# Substitutions in a minibinder against a STAS-like domain protein

The target was a STAS-like domain-containing protein from Pseudomonadaceae.

Target sequence: MTKPFTIQVADFSDIPHGRNDLDGPANGLRFRKDRLLPALAEHEYILVDFEGVKGCGSSFADESFAGLVLYEGFSKEEVLRRITYKYRYQSVIKNIYKYIEEAEEKLRKDSSQE

Starting minibinder: SREARRREKIARIMEEVEGQLGKPLTDEQSDFVLDFIKAQFAADEDVDTSEYLAKARKVFPGTDEEELEGILDMIPGFVRVYKKQLQ

Here is the predicted structure of the unmutated complex.
């Protein structure tokens, strides 16, 4: 495995929060579009490093990472394979994995209800 | 009004806490979190979390201490952002 490309979340914000610009500029949609997607286009493996982040909102994490599955056409398996996370609060990382799983389940349910 | 907008921001912080825990808060847990949020809104500096952490262990007996620390560390950051937006 080659060394992953590192995204320093604190360079984006030390308190990332919210889903979109209605919540403020440090939101998950912006992080996904401006940082995650360009990095994924140029690198096979990404490390998302939360060093220096004072707190990470659940809405931010959901929109940023589960949004790859819900809105950008990634599978859960691809996201889990290509992106790893570093943060002192492991529960935040566990929630990111939970949101990604829930996003895939939501897509299955939405397809079934058509 | 500013008071109504402040109440709205407090409610949004409560939603983020529920999001971190993955489940709705009990009444006792809500009262605890709300008390900490209001204390932080009233303070000029970040509130010392050590006394709140000790109480949180009793109010959230099934939640890992590291997760509680993360939640309590997150709240002052949100309050700081929302205080700026309310100005």
């Amino acid at each position: 495995m080659t060394k992953p490309f590192t995204i320093q979340v604190a360079d984006f914000s030390d308190i990332p929060h919210g889903r979109n610009d209605l919540d403020g500029p440090a939101n998950g949609l912006r992080f996904r579009k401006d940082r995650l997607l360009p990095a994924l286009a140029e690198h096979e493996y990404i490390l998302v490093d939360f060093e220096g982040v004072k707190g990470c909102g659940s809405s931010f994490a959901d929109e940023s990472f589960a949004g790859l599955v819900l809105y950008e056409g990634f599978s859960k398996e691809e996201v889990l394979r290509r992106i790893t996370y570093k943060y002192r609060y492991q529960s935040v990382i566990k929630n990111i994995y939970k949101y990604i799983e829930e996003a895939e389940e939501k897509l299955r349910k939405d397809s079934s209800q058509e | 009004s500013r008071e109504a907008r402040r109440r709205e921001k407090i409610a949004r912080i409560m939603e983020e806490v529920e999001g971190q825990l993955g489940k709705p808060l009990t009444d006792e847990q809500s009262d605890f979190v709300l008390d900490f949020i209001k204390a932080q809104f009233a303070a000029d500096e970040d509130v010392d979390t050590s006394e709140y952490l000790a109480k949180a262990r009793k109010v959230f007996p099934g939640t890992d201490e590291e997760e509680l620390e993360g939640i309590l560390d997150m709240i002052p950051g949100f309050v700081r952002v929302y205080k700026k937006q309310l100005q």

All structures and binding effects described here were computed, not measured.

## Round 1: E66Q

In helix 4 of the binder, E66 rested against target Y89 and hydrogen-bonded to the backbone of target Q90. Changing it to glutamine weakened predicted binding, so the starting design remained the parent sequence, the best so far. The variant could not be placed reliably on the target, leaving no contacts to explain the decline.

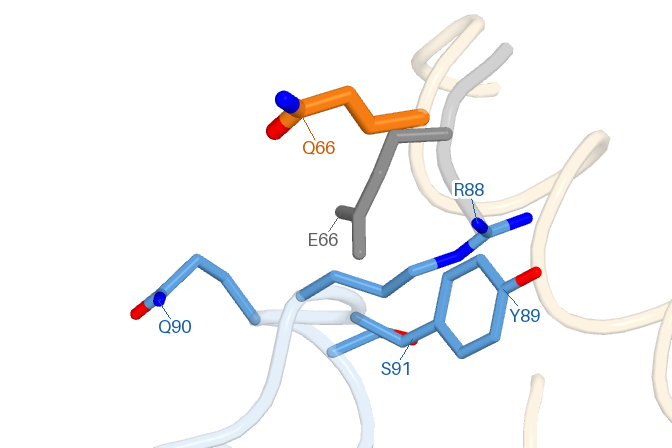
E66Q beside target R88, Y89, Q90 and S91, with the old side chain in gray, the new one in orange and target residues in blue. Each close-up shows one of several predicted models, with close polar atoms joined by dashes; the text goes by what most predictions agree on, which may be fewer bonds.

## Round 2: E16Q

Binder E16, in helix 1, hydrogen-bonded to both the side chains and the backbone of target S58 and S59. With glutamine in its place, predicted affinity decreased sharply, and the substitution was dropped. No dependable binding arrangement emerged. A carboxylate accepts hydrogen bonds from hydroxyl and backbone NH groups more strongly than a neutral amide does, which probably suited this serine pair.

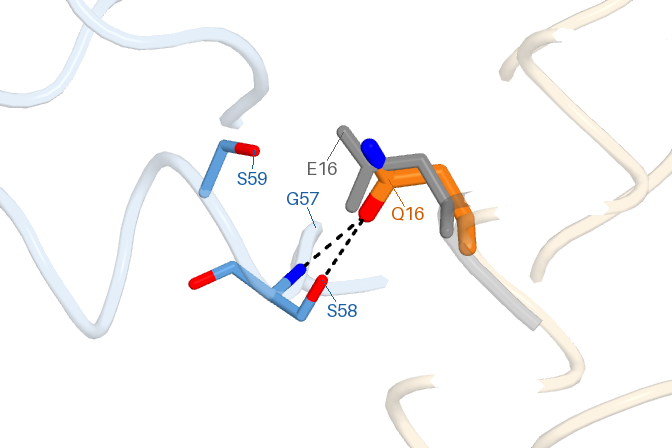
E16Q with target G57, S58 and S59.

## Round 3: E66K

Lysine replaced binder E66, reversing the charge on the residue that touched target Y89 and Q90. The modelled interaction got much weaker, and the parent sequence stood. The variant's position on the target was uncertain, but repulsion between the lysine and nearby target R88 was a plausible cause.

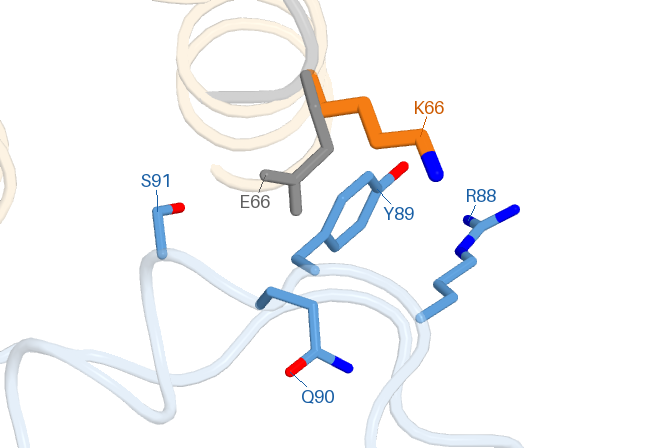
E66K laid onto the earlier design's pose, with target R88, Y89, Q90 and S91.

## Round 4: E69F

Binder E69, in helix 4, only grazed target Y89 before it was changed to phenylalanine. Predicted binding was weaker, and the glutamate stayed.

The ring found no lasting partner. Binder M74 gained packing on target Y89 and binder R80 formed a salt bridge with target D14, but binder E66 lost its packing on Y89 and E16 its hydrogen bonds to target S59. Placing an unpartnered hydrophobic group near the charged target R88 may have been a poor trade.

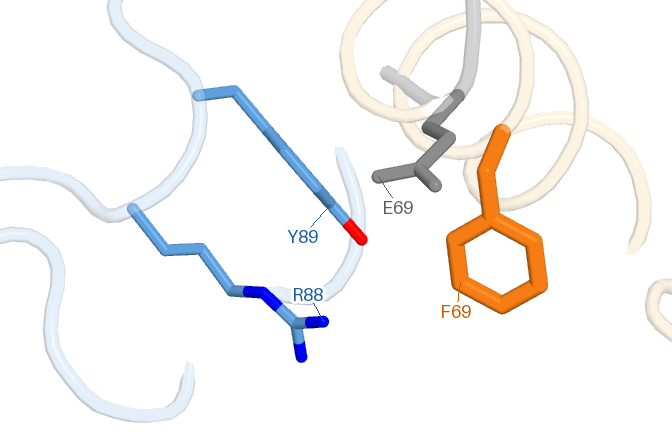
E69F with target R88 and Y89.

## Round 5: M74K

Binder M74, in helix 4, lay against target G55 and was exchanged for lysine. Predicted affinity fell steeply, so methionine was retained. The model gave no trustworthy placement. Packing against a glycine means approaching the bare backbone, where a charge would probably be costly to shield from water, especially beside target K54.

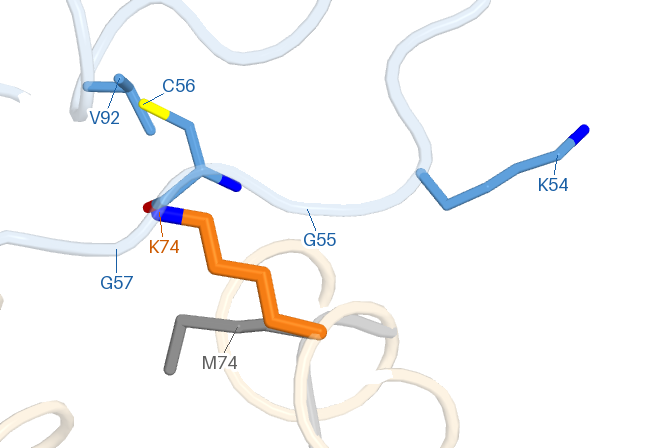
M74K laid onto the earlier design's pose, with target K54, G55, C56, G57 and V92.

## Round 6: G19D

The backbone of binder G19, in helix 1, hydrogen-bonded to target Y99. Aspartate here left predicted binding about the same and was not adopted. It merely brushed target S58 and Y99, while binder R80 paired with target D14 and binder E16 lost its bonds to target S59. The position apparently had room for a side chain but offered this one little.

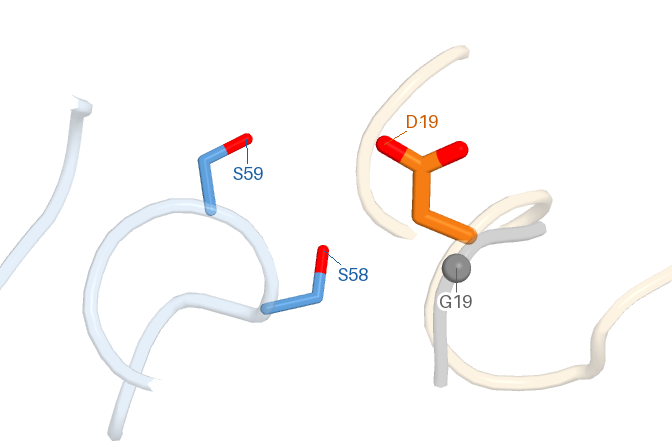
G19D with target S58 and S59.

## Round 7: D46E

Binder D46 sat in a loop, without steady contact with the target. When it was lengthened to glutamate, predicted affinity increased, and the variant became the parent sequence.

E46 did not engage the target either. A salt bridge appeared between binder R80 and target D14, but it had also appeared in rounds 4 and 6 without a net benefit. The contacts therefore did not explain the gain.

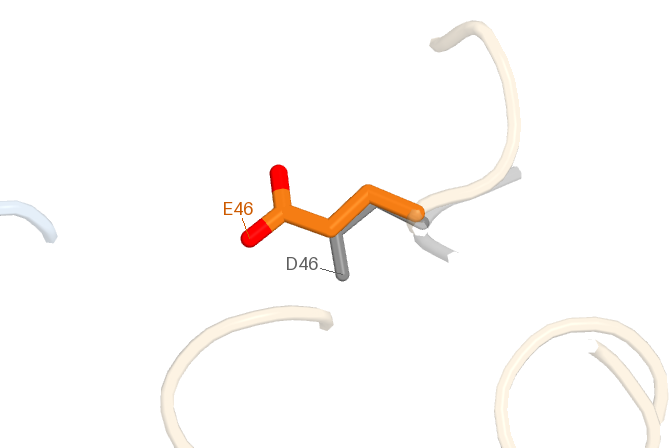
D46E, with no target residue close enough to be drawn.

## Round 8: G19Q

Glutamine was tried in place of binder G19, whose backbone bonded to target Y99. The modelled interaction was essentially unchanged, and the parent sequence was kept.

Q19 packed on target S58, and its backbone bonded to target N95. Binder V81 gained packing on target I15 and H17, and binder Q85 bonded to the backbone of target D23. However, binder R12 lost its salt bridge with D23, and E16 let go of target S59. Gains and losses seemed to cancel.

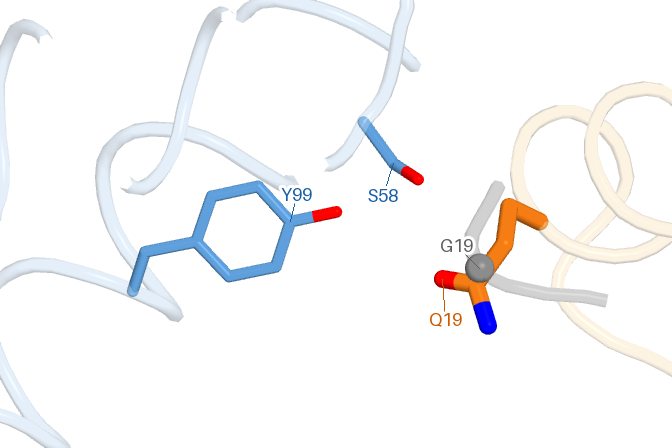
G19Q with target S58 and Y99.

## Round 9: E67S and D73G

Two side chains in binder helix 4 were cut back together. E67 had packed on target S91, while D73 had formed a salt bridge with target R88 and both packed on and hydrogen-bonded to target Y89. Predicted affinity held roughly level, and neither substitution was carried forward.

S67 scarcely reached target S91, and G73 only skimmed target K54 and Y89. Binder E66 traded its packing on target Y89 for packing on Q90 and a salt bridge with K94. Binder E16 gained packing on target S58 but lost its bonds to S59. The removed contacts appeared replaceable.

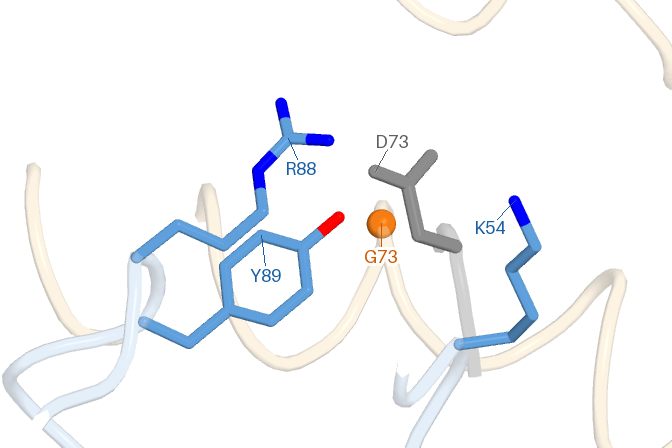
D73G with target K54, R88 and Y89.

## Round 10: M74I and G77A

Binder M74, which packed on target G55, became isoleucine. One turn along helix 4, G77, which lightly touched target I15, became alanine. Predicted binding was far weaker, and both were discarded.

I74 still packed on target G55, and A77 now packed on target I15, but binder D73 lost its packing on target Y89 and E16 its bonds to target S59. Either the branched isoleucine or the added methyl group could have kept the helix from settling closely, and the paired change could not distinguish them.

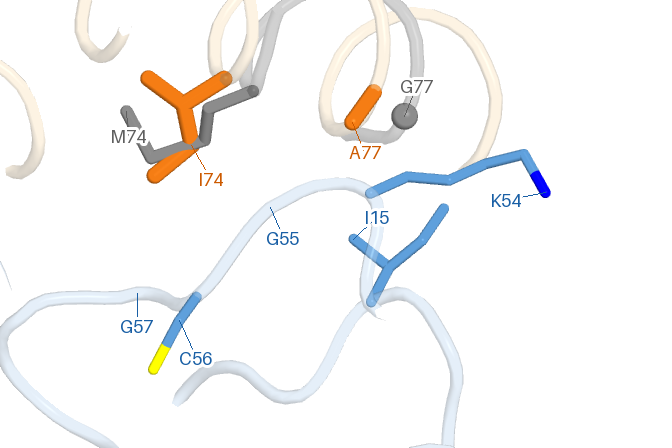
M74I and G77A with target I15, K54, G55, C56 and G57.

## Round 11: D73W

Tryptophan replaced binder D73, the partner of target R88 and Y89. There was little change in predicted affinity, so the parent sequence stayed as it was.

The binder shifted, with W73 packing on target I15. Binder E66 took up a salt bridge with target R88, the E67 backbone bonded to target Y89, and E16 packed on target S59. Binder E66, E67 and M74 lost their respective contacts with target Q90, S91 and G55. The large ring seemed to be accommodated through a different but comparable fit.

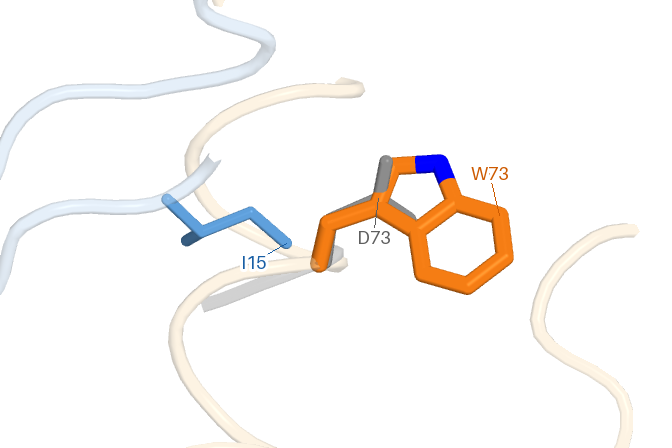
D73W with target I15, showing the old binder laid onto the new pose.

## Round 12: G77I

Binder G77, in faint contact with target I15, was changed on its own to isoleucine. The modelled interaction got far weaker, and glycine was kept. No well-defined complex was obtained. Together with round 10, this suggested that helix 4 passed too close to the target here to carry extra bulk.

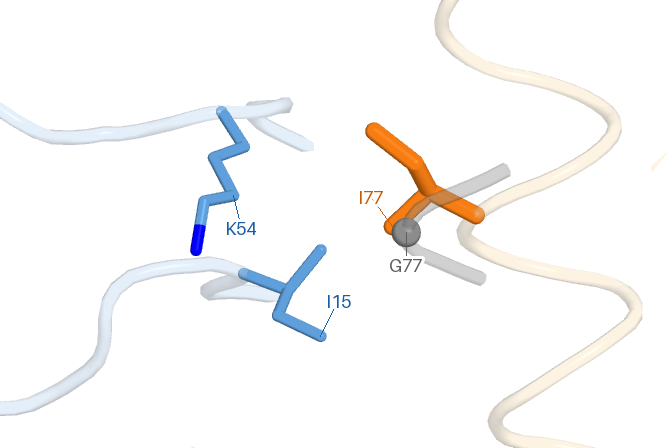
G77I with target I15 and K54.

## Round 13: Q20F

In the parent sequence, binder Q20 of helix 1 contributed only a backbone hydrogen bond to target N95. Phenylalanine made predicted binding stronger, and this variant took over as the parent sequence.

F20 packed on target Y89 and V92, and its backbone bonded to target S91. Binder G19 picked up the backbone bond to target N95, E16 packed on target S58, and E66 formed a salt bridge with target R88. The links from binder R12 to target D23 and from E16 to target S59 were lost. Covering an aromatic and aliphatic patch with a nonpolar ring probably outweighed those polar losses.

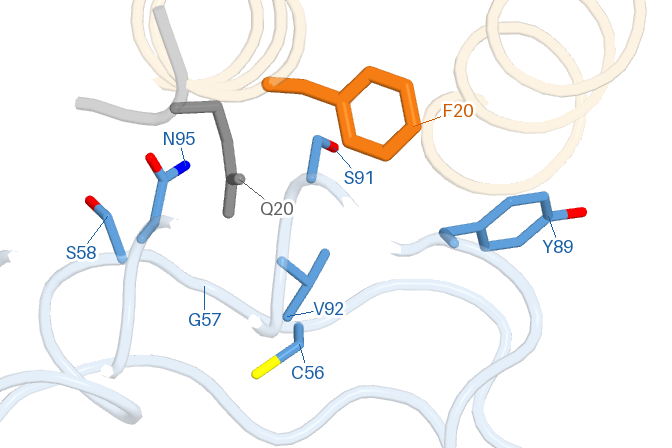
Q20F with target C56, G57, S58, Y89, S91, V92 and N95.

## Round 14: G19A and E66I

Binder G19, now bonded through its backbone to target N95, became alanine. Binder E66, which paired with target R88 and packed on Y89, became isoleucine. Predicted affinity increased, and both substitutions entered the parent sequence.

A19 kept the backbone bond, and I66 kept the packing without the salt bridge. Alanine may have steadied helix 1, since it favors helices more than glycine does, and isoleucine may have offered the tyrosine a better nonpolar surface. Neither was tested alone, so the credit belonged to the pair.

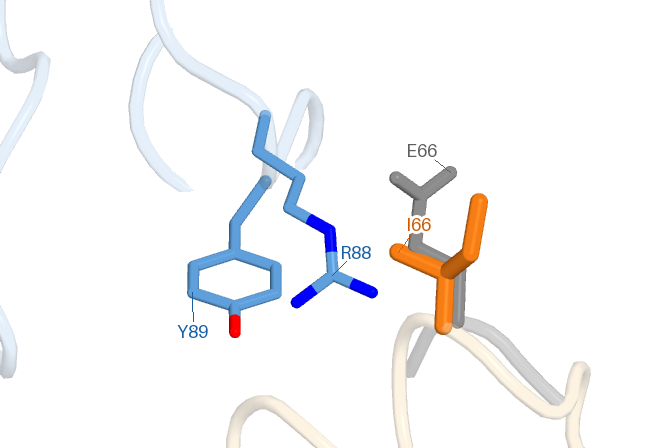
E66I with target R88 and Y89.

## Round 15: I66Y

Binder I66, lying against target Y89, was enlarged to tyrosine. The modelled interaction got weaker, and isoleucine remained. Y66 packed on both target R88 and Y89, but the salt bridge between binder E69 and R88 disappeared. The ring may have crowded the arginine away from its charged partner.

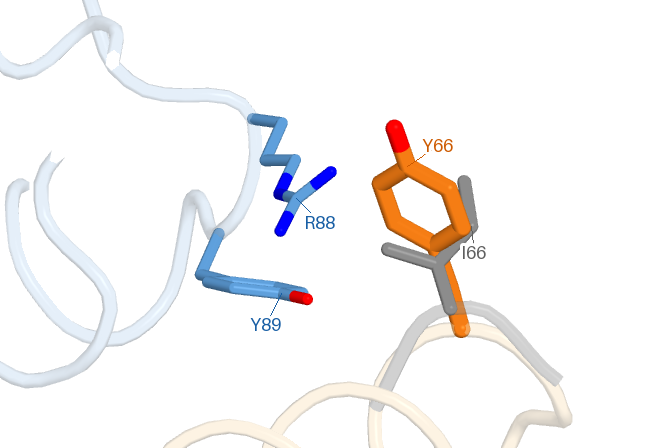
I66Y with target R88 and Y89.

## Round 16: D27E and M74L

Binder D27, in helix 2, had no persistent target contact, while M74 shared a backbone-to-backbone hydrogen bond with target K54. With glutamate and leucine in their places, predicted binding was much as before, and the pair was set aside.

E27 stayed out of the interface, L74 made only glancing contact with target K54 and G55, and binder F78 gained packing on target H17. Leucine, uncharged and branching farther from the backbone than isoleucine, appeared tolerable in this combination.

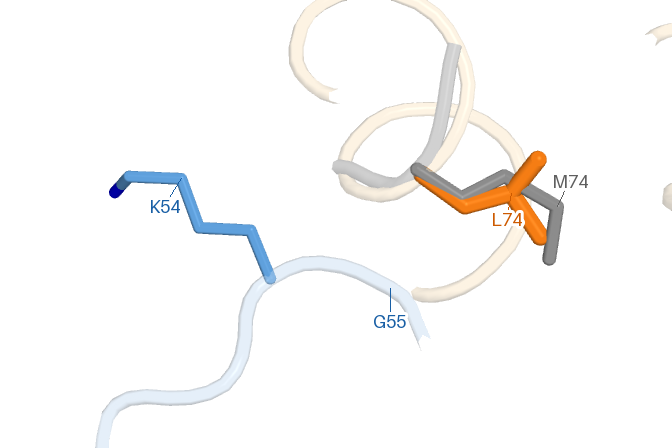
M74L with target K54 and G55.

## Round 17: E15G

Binder E15, in helix 1, made no regular contact with the target and was reduced to glycine. Predicted affinity stayed about level, and the parent sequence was unchanged. G15 also lacked a partner, suggesting that this side chain mattered little despite sitting next to binder E16.

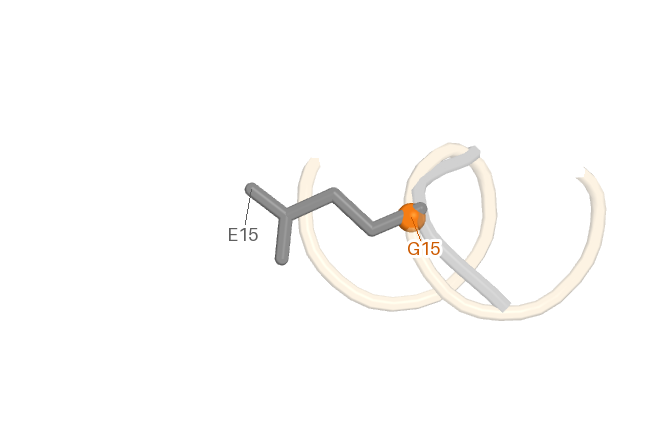
E15G, with no target residue near enough to be drawn.

## Round 18: E16F and F78Y

Binder E16, which packed on target G57 and S58 and hydrogen-bonded to the side chain and backbone of S58, became phenylalanine. Binder F78 in helix 4, which packed on target I15 and G57, became tyrosine. Predicted binding was much weaker, and neither was kept.

F16 hardly touched target C56, and Y78 exchanged its packing for a hydrogen bond to the target G57 backbone. Binder Q85 lost its bond to target H17. Removing the carboxylate was a likely contributor, given round 2, although the tyrosine may also have done harm.

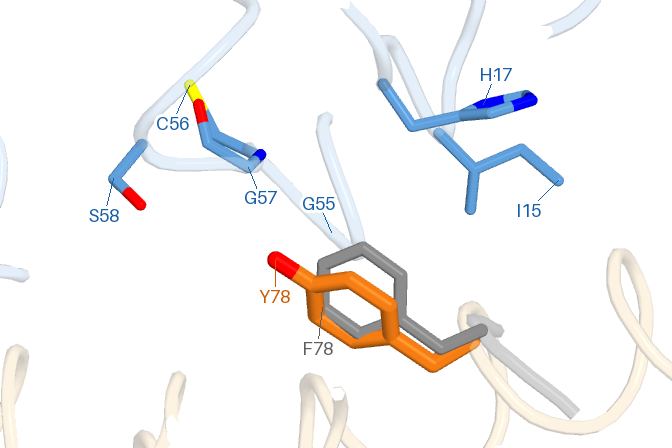
F78Y with target I15, H17, G55, C56, G57 and S58.

## The final design

The best design came from round 14 and carried G19A, Q20F, D46E and E66I. Its predicted binding was far stronger than that of the starting design, and its interface was modelled with confidence.

Final sequence: SREARRREKIARIMEEVEAFLGKPLTDEQSDFVLDFIKAQFAADEEVDTSEYLAKARKVFPGTDEIELEGILDMIPGFVRVYKKQLQ

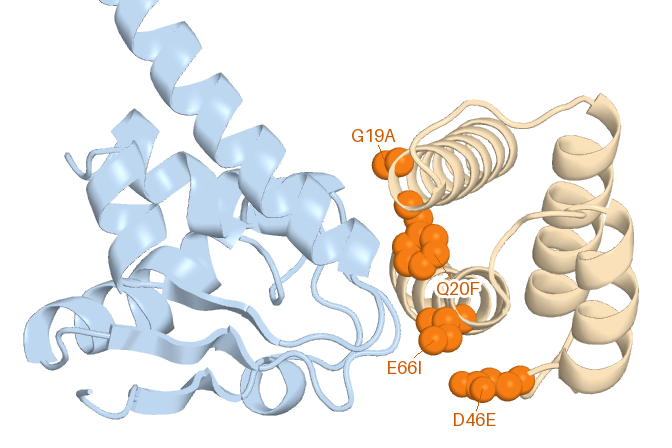
The whole final complex, with the target in pale blue, the binder in pale orange and side chains that differ from the start as orange spheres.

## What this target wants from a binder

The predictions favored an interface carried by binder helices 1 and 4. In helix 1, they favored glutamate at position 16 to hydrogen-bond with target S58, and phenylalanine at 20 to cover target Y89 and V92. Position 19 bonded to target N95 through its backbone and tolerated several side chains.

In helix 4, the preferred design placed a compact nonpolar residue at 66 against target Y89, an acid at 69 opposite target R88, and methionine at 74 beside target K54 and G55, where leucine also seemed acceptable. Glycine at 77 appeared to allow a close approach, with binder F78 and V81 packing around target I15, H17 and G57. Binder D73, R80 and Q85 added polar contacts with target Y89, D14, and H17 and D23, respectively, although D73 appeared replaceable and the other two were never varied.

The predictions argued against removing the acid at binder position 16, placing lysine at 66 or 74, introducing aromatic rings at 66 or 69, and adding bulk at 77. New contacts alone were a poor guide: the clearest interpretable gain in predicted affinity came from matching a nonpolar side chain to a nonpolar patch while keeping the glutamate on target S58.